Designing a nanobody against the adapter protein ClpS

The site on ClpS from Bacteroidales posed a problem of mixed chemistry. An acidic loop lay beside helices bearing methionine, valine and leucine, with basic side chains close by. A binder had to cover the greasy surface while giving partners to the polar groups it shielded from water. All structures and outcomes here were computed, and remain plausible but untested predictions.

The target sequence: MPTPKTKGGSALKEVIRISLDEPKMFHVILHNDDVTTMEFVVHLLTTVFRKSQPAAQEIMLTVHRKGCATVGTYTYDVAYTRKSKALNMAKNAGYPLKITMEEAN

The starting nanobody: EVQLQESGGGLVQAGGSLRLSCAASGRINSGYAIGWFRQAPGKEREFVAEIFLRWDLTYYADSVKGRFTISRDNAKNTVYLQMNSLKPEDTAVYYCAANKGIGGGPAYWGQGTQVTVSS

Structure prediction before any mutation:
């Protein structure tokens, strides 16, 4: 296999190394509203986001007192999938729950 | 549909103690949080303490941590606020309130009870 000598080999290694070393992570953020119940929020956190009961209670309390809370930090596909499942669950229950994603790094 | 009645307010010397009671009736259940708020003359109503009935989870404003304790009596459907080491700045009308929603203000309010702390 003849390959020409190129200056691009070093730059390609750095691009590959950067891609492998720094996966983008996303915060999933839950926001308060006047309709969604505290019990529903804890249930959603334990089922969709797999939080322990104490962790779910602390996140719920933060949303309640501070207006919003980070539920978790995940790769894009996991964050999007869990956000989407949670929003669908809230819609089916009749709640206007707001869940957003933002890049962590 | 939730009715709340406060009692236990009064005049007390600085450094003293007082216990407020909130009797809840109507369609109250474990899905509610019951809390205390207070309003001094010329000030906005402020959060004091809250208990989440399903989990007995409590939360306090920083200004009252270590001095006030919120609790409940399972048998009487009553929530208490034990206020110790009272200061003149604790003088206010204290309101009991009930809430089910994750945000916003409480849906139900009591009539309020006056607490006056003299120096």
């Amino acid at each position: 296999m003849p390959t020409p000598k190129t200056k691009g080999g070093s730059a390609l290694k750095e691009v590959i190394r950067i891609s492998l070393d720094e996966p983008k992570m996303f915060h999933v953020i839950l926001h308060n509203d006047d309709v969604t119940t505290m019990e529903f929020v804890v249930h959603l956190l334990t089922t969709v986001f797999r939080k322990s009961q104490p962790a779910a209670q602390e996140i719920m309390l933060t949303v309640h007192r501070k207006g919003c809370a980070t539920v978790g930090t995940y790769t894009y596909d996991v964050a999007y999938t869990r956000k989407s499942k949670a929003l669908n669950m809230a819609k089916n229950a009749g709640y206007p729950l707001k869940i957003t994603m933002e890049e962590a790094n | 549909e939730v009715q709340l009645q406060e009692s236990g307010g009064g005049l007390v010397q600085a450094g003293g103690s007082l216990r407020l009671s909130c009797a809840a009736s109507g369609r109250i259940n474990s899905g509610y949080a019951i809390g205390w708020f207070r309003q001094a003359p010329g000030k906005e109503r402020e959060f004091v303490a809250e208990i989440f009935l399903r989990w007995d989870l409590t939360y306090y404003a920083d200004s009252v941590k270590g001095r006030f304790t919120i609790s409940r009596d399972n048998a009487k459907n009553t929530v208490y606020l034990q206020m110790n080491s009272l200061k003149p700045e604790d003088t206010a009308v204290y309101y009991c309130a009930a809430n089910k929603g994750i945000g916003g203000g409480p849906a139900y309010w009591g009539q309020g009870t006056q607490v006056t702390v003299s120096s």

Numbering ran sequentially along each chain, without an antibody scheme. At the outset, the binder's CDR3 loop lay along the target's Asn32 to Met38, while CDR2 covered the helices. Each design swapped binder residues in the template, meaning the best design up to that point, and was compared with it.

The first swap was G105R, at a CDR3 glycine with no lasting target contact. The predicted outcome for binding was an improvement. Arg105 formed a salt bridge with the target's Asp34, suggesting that a long, positive side chain suited the acidic loop, although the binder's Ile102 lost some packing. This design became the template.

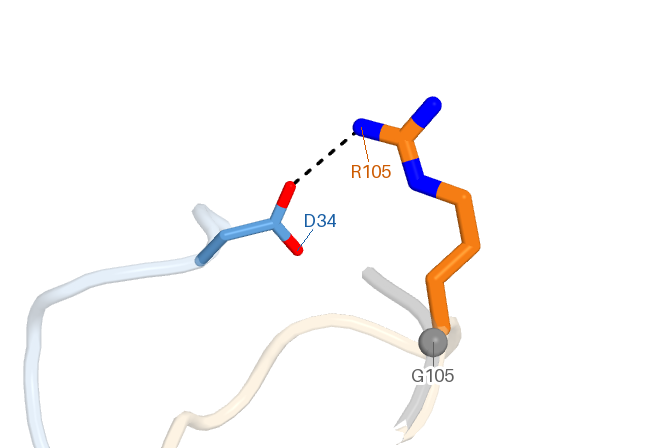
G105R beside the target's Asp34, with the old side chain gray, the new one orange and target residues blue. These views use one predicted model apiece and draw its polar contacts as dashes; only those that persist from model to model count as bonds in the text.

In W55R/G103A, CDR2's Trp55 had rested against the target's Met38, Glu39, Val42, Gln57 and Met60, while CDR3's Gly103 had hydrogen-bonded through its backbone to Asp33 and His64. The variant showed a large loss in computed affinity. Ala103 kept those bonds, but Arg55 touched only the target's Pro54 and Gln57. Uncovering the hydrophobic patch was the likelier cause, though the swaps were not separated.

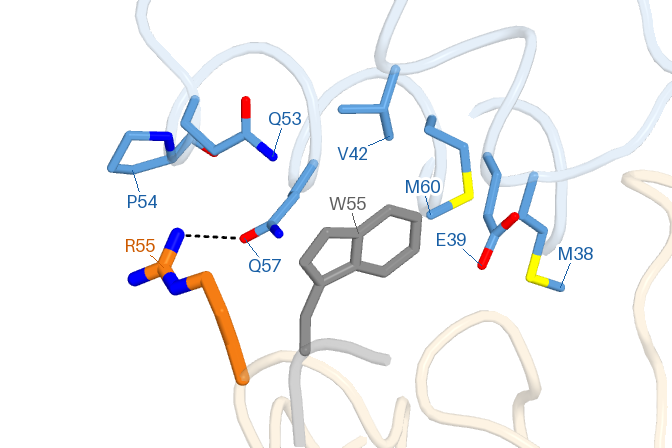
W55R with the target's Met38, Glu39, Val42, Gln57 and Met60.

L57I/I102K replaced a CDR2 leucine touching the target's Leu61 and a CDR3 isoleucine nestled against Asn32, Thr36, Met38 and Val41. Predicted affinity fell sharply. Ile57 still met Leu61, and Lys102 kept the packing and backbone bonds while adding a salt bridge to the target's Asp33 and a hydrogen bond to the His31 backbone. Burying a charge among nonpolar groups may have cost more than these bonds repaid.

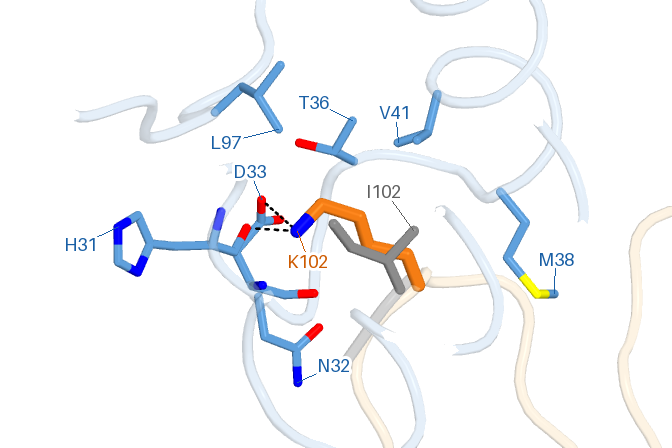
I102K among the target's His31, Asn32, Asp33, Thr36, Met38 and Val41.

F52I/D56G changed CDR2, where Phe52 had leaned on the target's Met38, Met60, Leu61 and His64, and Asp56 had no persistent partner. Modelled binding improved. Ile52 touched just the methionines, Gly56 stayed out of contact, and the binder's Tyr59 gained a hydrogen bond to the target's Lys66. A smaller side chain or a more pliable turn may have let the loop settle, and both swaps entered the template.

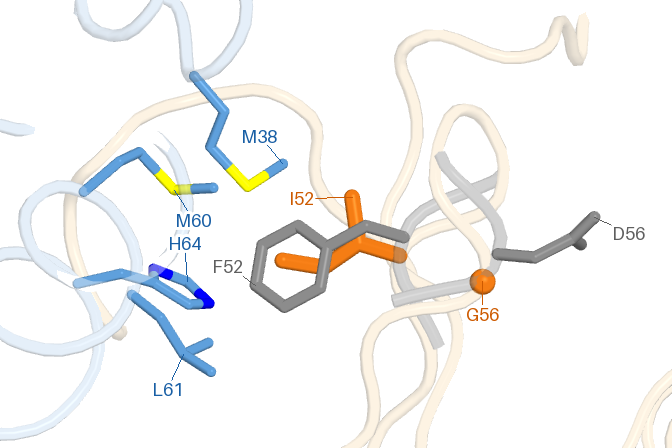
F52I/D56G with the target's Met38, Met60, Leu61 and His64.

G101H/G104T replaced CDR3 glycines. Gly101 had only grazed the target's acidic loop, Met38 and His64, and Gly104 had brushed Asn32, His64 and Arg65. The variant showed a gain in predicted affinity. His101 lay against the target's Asp34 and Val35, while Thr104 remained marginal. The added packing was a plausible cause, as was a stiffer loop, since glycine's flexibility is costly to restrain. Both swaps were carried forward.

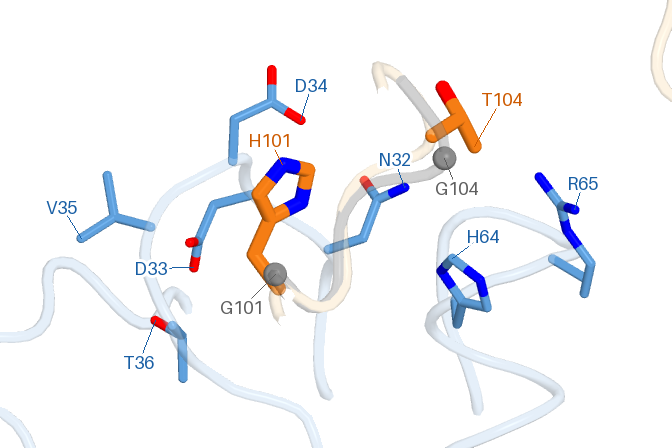
G101H/G104T near the target's Asp34, Val35, His64 and Arg65.

In L57E/Y59N, the binder's Leu57 had touched the target's Gln57, and Tyr59 had covered Leu61 and Arg65 while bonding to Lys66. Computed affinity went down. Glu57 formed a salt bridge with Arg65, but the binder's Glu50 lost its own, and framework Phe47 lost contact with that arginine. Asn59 reached only Arg65. The design apparently traded one ion pair for another while giving up aromatic packing.

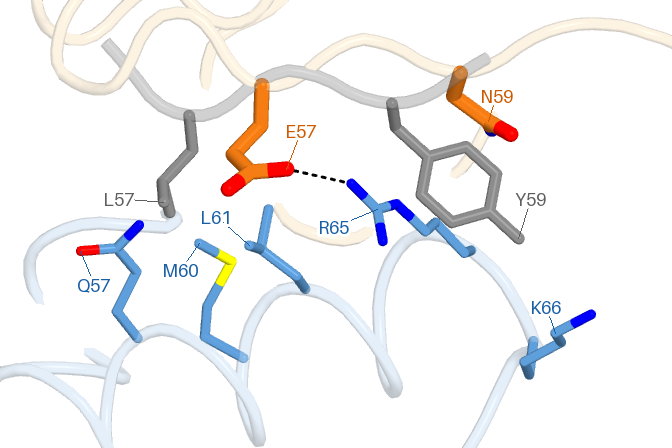
L57E/Y59N with the target's Gln57, Leu61, Arg65 and Lys66.

Y59T/I102P replaced the same tyrosine along with Ile102, which had sat against the target's Met38, Val41 and Val63 and made backbone hydrogen bonds to Thr36 and His64. The predicted outcome was a steep decline. No reliable bound arrangement emerged, so new contacts could not be assigned. Proline lacks an amide hydrogen and might have disrupted the backbone pairing, but losing the tyrosine could also have contributed.

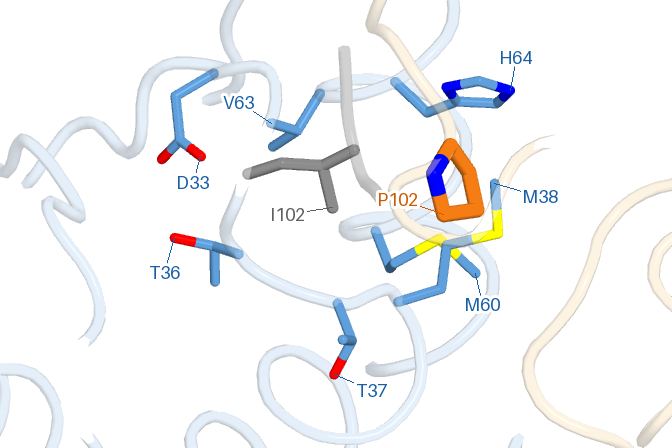
I102P, laid onto the earlier design's pose, near the target's Thr36, Met38, Val63 and His64.

S30D altered a CDR1 serine at the fringe of the target's Glu39. The variant showed essentially no change in modelled affinity. Asp30 was just as peripheral, probably leaving the like charges well screened by water. The template stood.

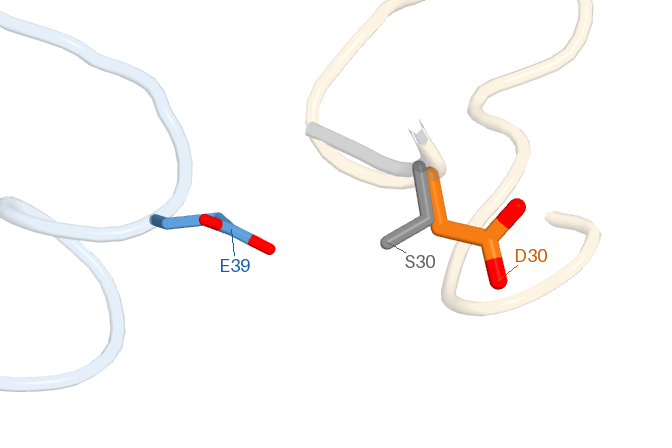
S30D near the target's Glu39.

In L57P/K100T, Leu57 had contacted the target's Gln57, and CDR3's Lys100 had lain against Thr37 while pairing its backbone with Met38. Predicted affinity dropped heavily. Thr100 kept the backbone bond but left Thr37, and Pro57 shifted to Leu61. Despite some new contacts elsewhere, the binder's Ala33, Trp55 and Tyr59 lost interactions with Met38, Glu39 and Lys66, respectively. Either swap might have disturbed how the loops sat.

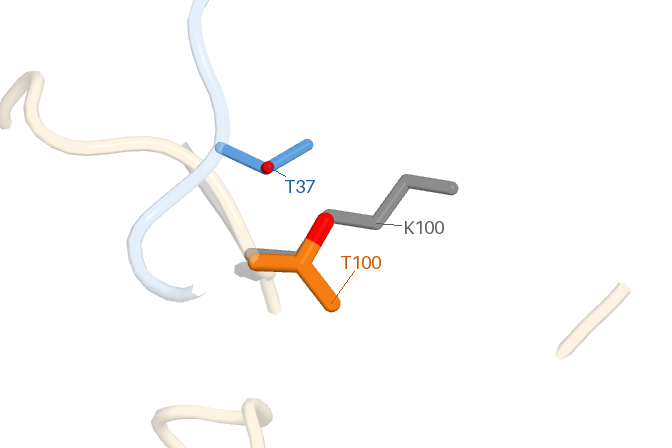
K100T beside the target's Thr37.

T104I changed a threonine that skimmed the target's Asn32, Asp34, His64 and Arg65. Binding was predicted to stay about the same. Ile104 was equally loose, so its extra hydrophobic surface presumably found little to cover, and it was not kept.

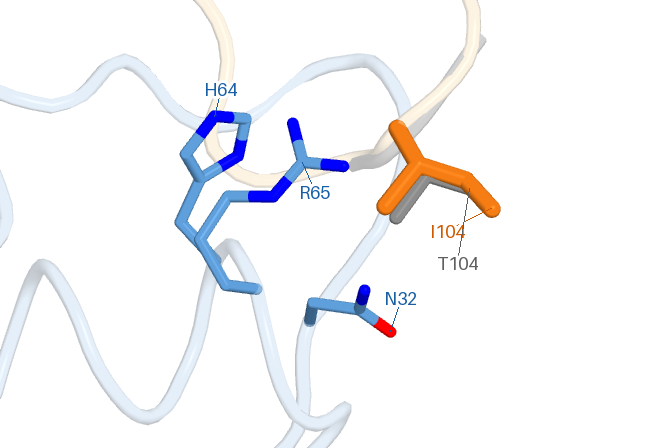
T104I near the target's Asn32, His64 and Arg65.

H101N/T104E replaced that threonine and the histidine resting on the target's Asp34 and Val35. The variant showed no appreciable change in computed affinity. Asn101 preserved the packing and hydrogen-bonded to the Asp34 backbone, suggesting that a ring was dispensable. Glu104 formed no salt bridge despite approaching the target's Arg65 and Lys66. Neither swap was adopted.

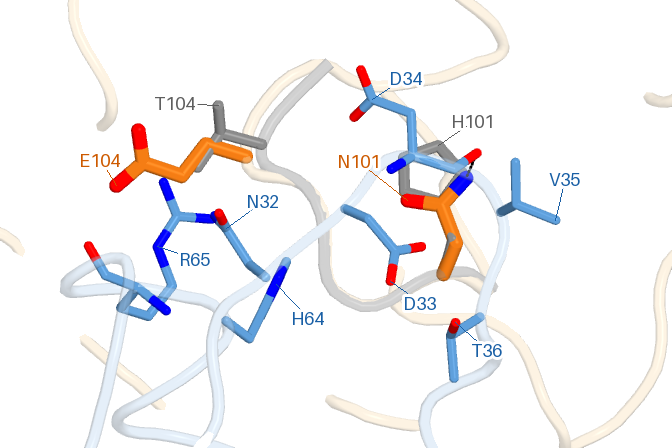
H101N/T104E with the target's Asp34, Val35, His64 and Arg65.

G31S/T104P combined a swap at CDR1's Gly31, which had scarcely reached the target's Glu39, with another at the loosely engaged Thr104. Predicted affinity held roughly level. Ser31 now met Glu39, evidently to little effect, and Pro104 stayed at the margin. The template was retained.

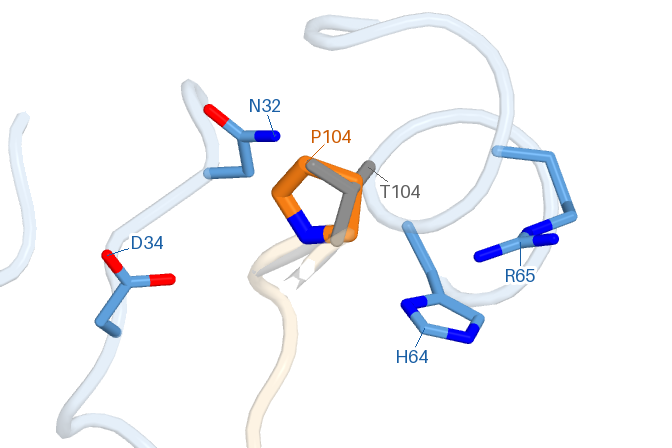
T104P, from G31S/T104P, near the target's Asn32, Asp34, His64 and Arg65.

T104Y put an aromatic ring where threonine had only brushed the target's Arg65 and its surroundings. The modelled outcome was no real change. Tyr104 lay against Arg65 and hydrogen-bonded to the target's Gly67 backbone. These added contacts did not explain the flat result, and the template stayed.

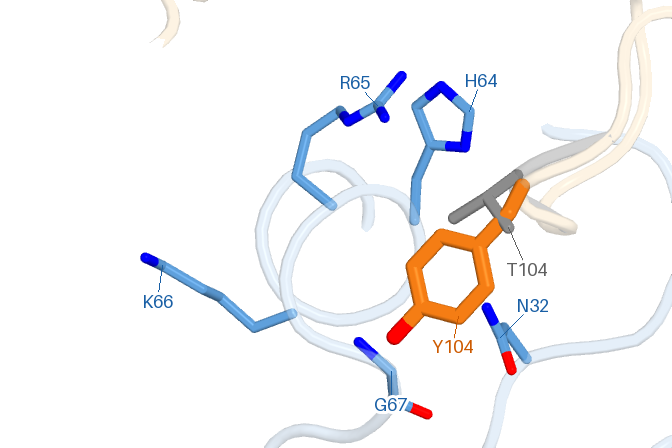
T104Y with the target's Arg65, Lys66 and Gly67.

T104S removed a methyl group from the same lightly touching threonine. The variant showed neither gain nor loss in expected affinity, leaving the template in place. Ser104 skimmed the same target residues, implying that the methyl contributed little.

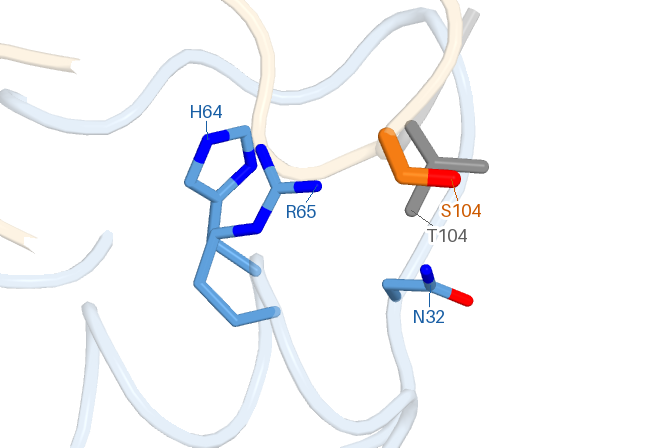
T104S near the target's Asn32, His64 and Arg65.

T104P was then tried alone, again replacing threonine's glancing contacts. Predicted affinity stayed about the same. Pro104 remained peripheral, while the binder's His101 extended its packing to the target's Thr36 and Thr37. The loop apparently tolerated a constrained backbone here, but the swap was not kept.

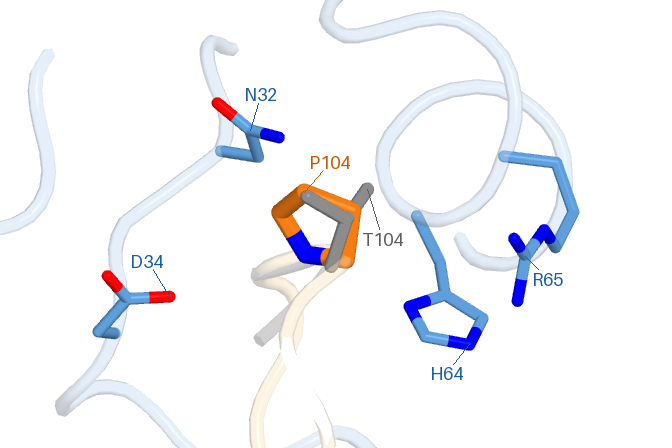
T104P near the target's Asn32, Asp34, His64 and Arg65.

G31S/H101G replaced the glycine bordering the target's Glu39 and the histidine lying on Asp34 and Val35. The computed outcome was a decline. Both new residues made only faint contact, although the binder's Ile102 gained some packing. Since G31S had seemed harmless alongside T104P, losing the side chain at position 101 was the probable cause.

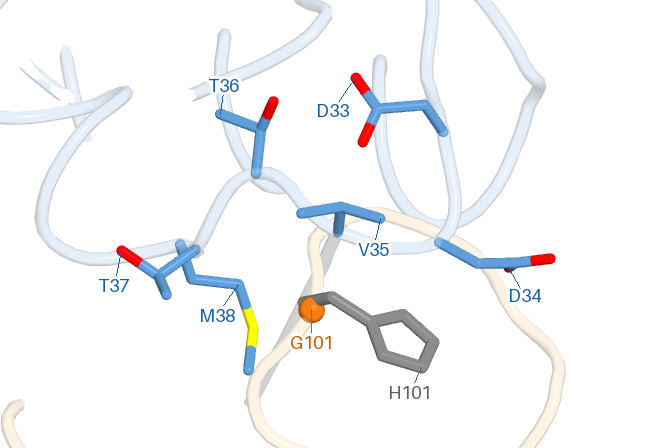
H101G along the target's loop from Asp33 to Met38.

L57I, now alone, replaced the leucine touching the target's Gln57. The variant showed little change in predicted affinity and was not adopted. Ile57 kept that contact and added Leu61. This tolerance, though seen on a later template, pointed to the lysine as the main liability in L57I/I102K.

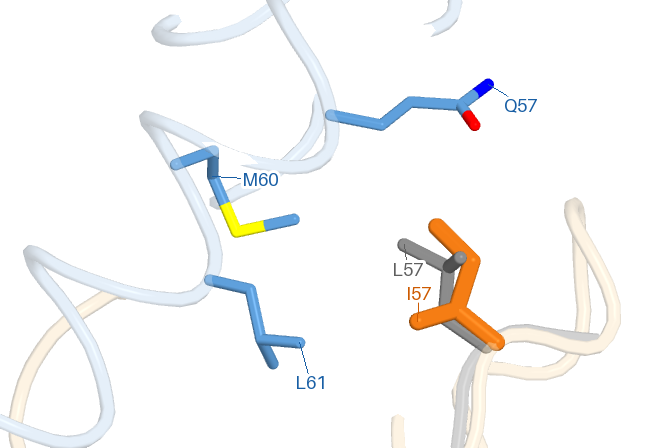
L57I with the target's Gln57, Met60 and Leu61.

The best design overall carried F52I/D56G/G101H/G104T/G105R. It was predicted to bind far better than the starting nanobody, with a confidently modelled interface, although Arg105's salt bridge was no longer among its steady contacts.

Its sequence: EVQLQESGGGLVQAGGSLRLSCAASGRINSGYAIGWFRQAPGKEREFVAEIILRWGLTYYADSVKGRFTISRDNAKNTVYLQMNSLKPEDTAVYYCAANKHIGTRPAYWGQGTQVTVSS

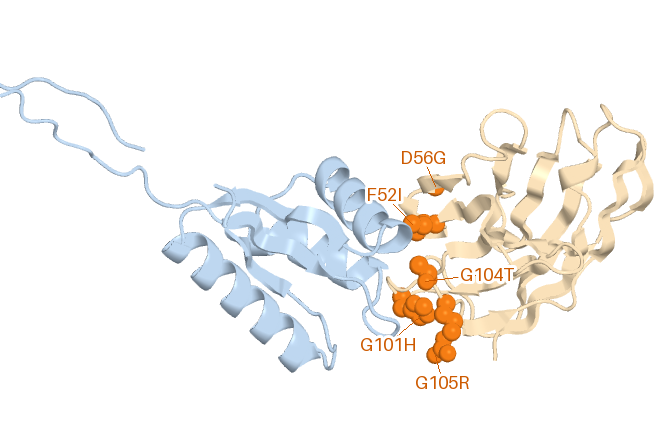
The final complex, with the target pale blue, the binder pale orange and side chains that differ from the start as orange spheres.

For this target, the predictions favored nonpolar cover around its Met38, supplied by the binder's Ile102 toward Val41 and Val63, Trp55 toward Val42 and Met60, and Ile52 against the methionines. They also favored keeping the CDR3 backbone at positions 100, 102 and 103 paired with the target's Met38, Thr36 and Asp33. Binder position 101 appeared to need a side chain, histidine or asparagine, against the target's Asp34 and Val35, and arginine was preferred to glycine at 105.

Around this core, the favored designs kept the binder's Arg54 paired with the target's Glu39, Glu50 paired with Arg65, and Tyr59 across Leu61, Arg65 and Lys66. Leucine or isoleucine served at binder position 57, while positions 30, 31 and especially 104 tolerated the swaps tried. The predictions argued against a positive charge at 55 or 102, proline at 102, shortening Tyr59 or Lys100, and glutamate or proline at 57, with the caution that each was tested only alongside another swap.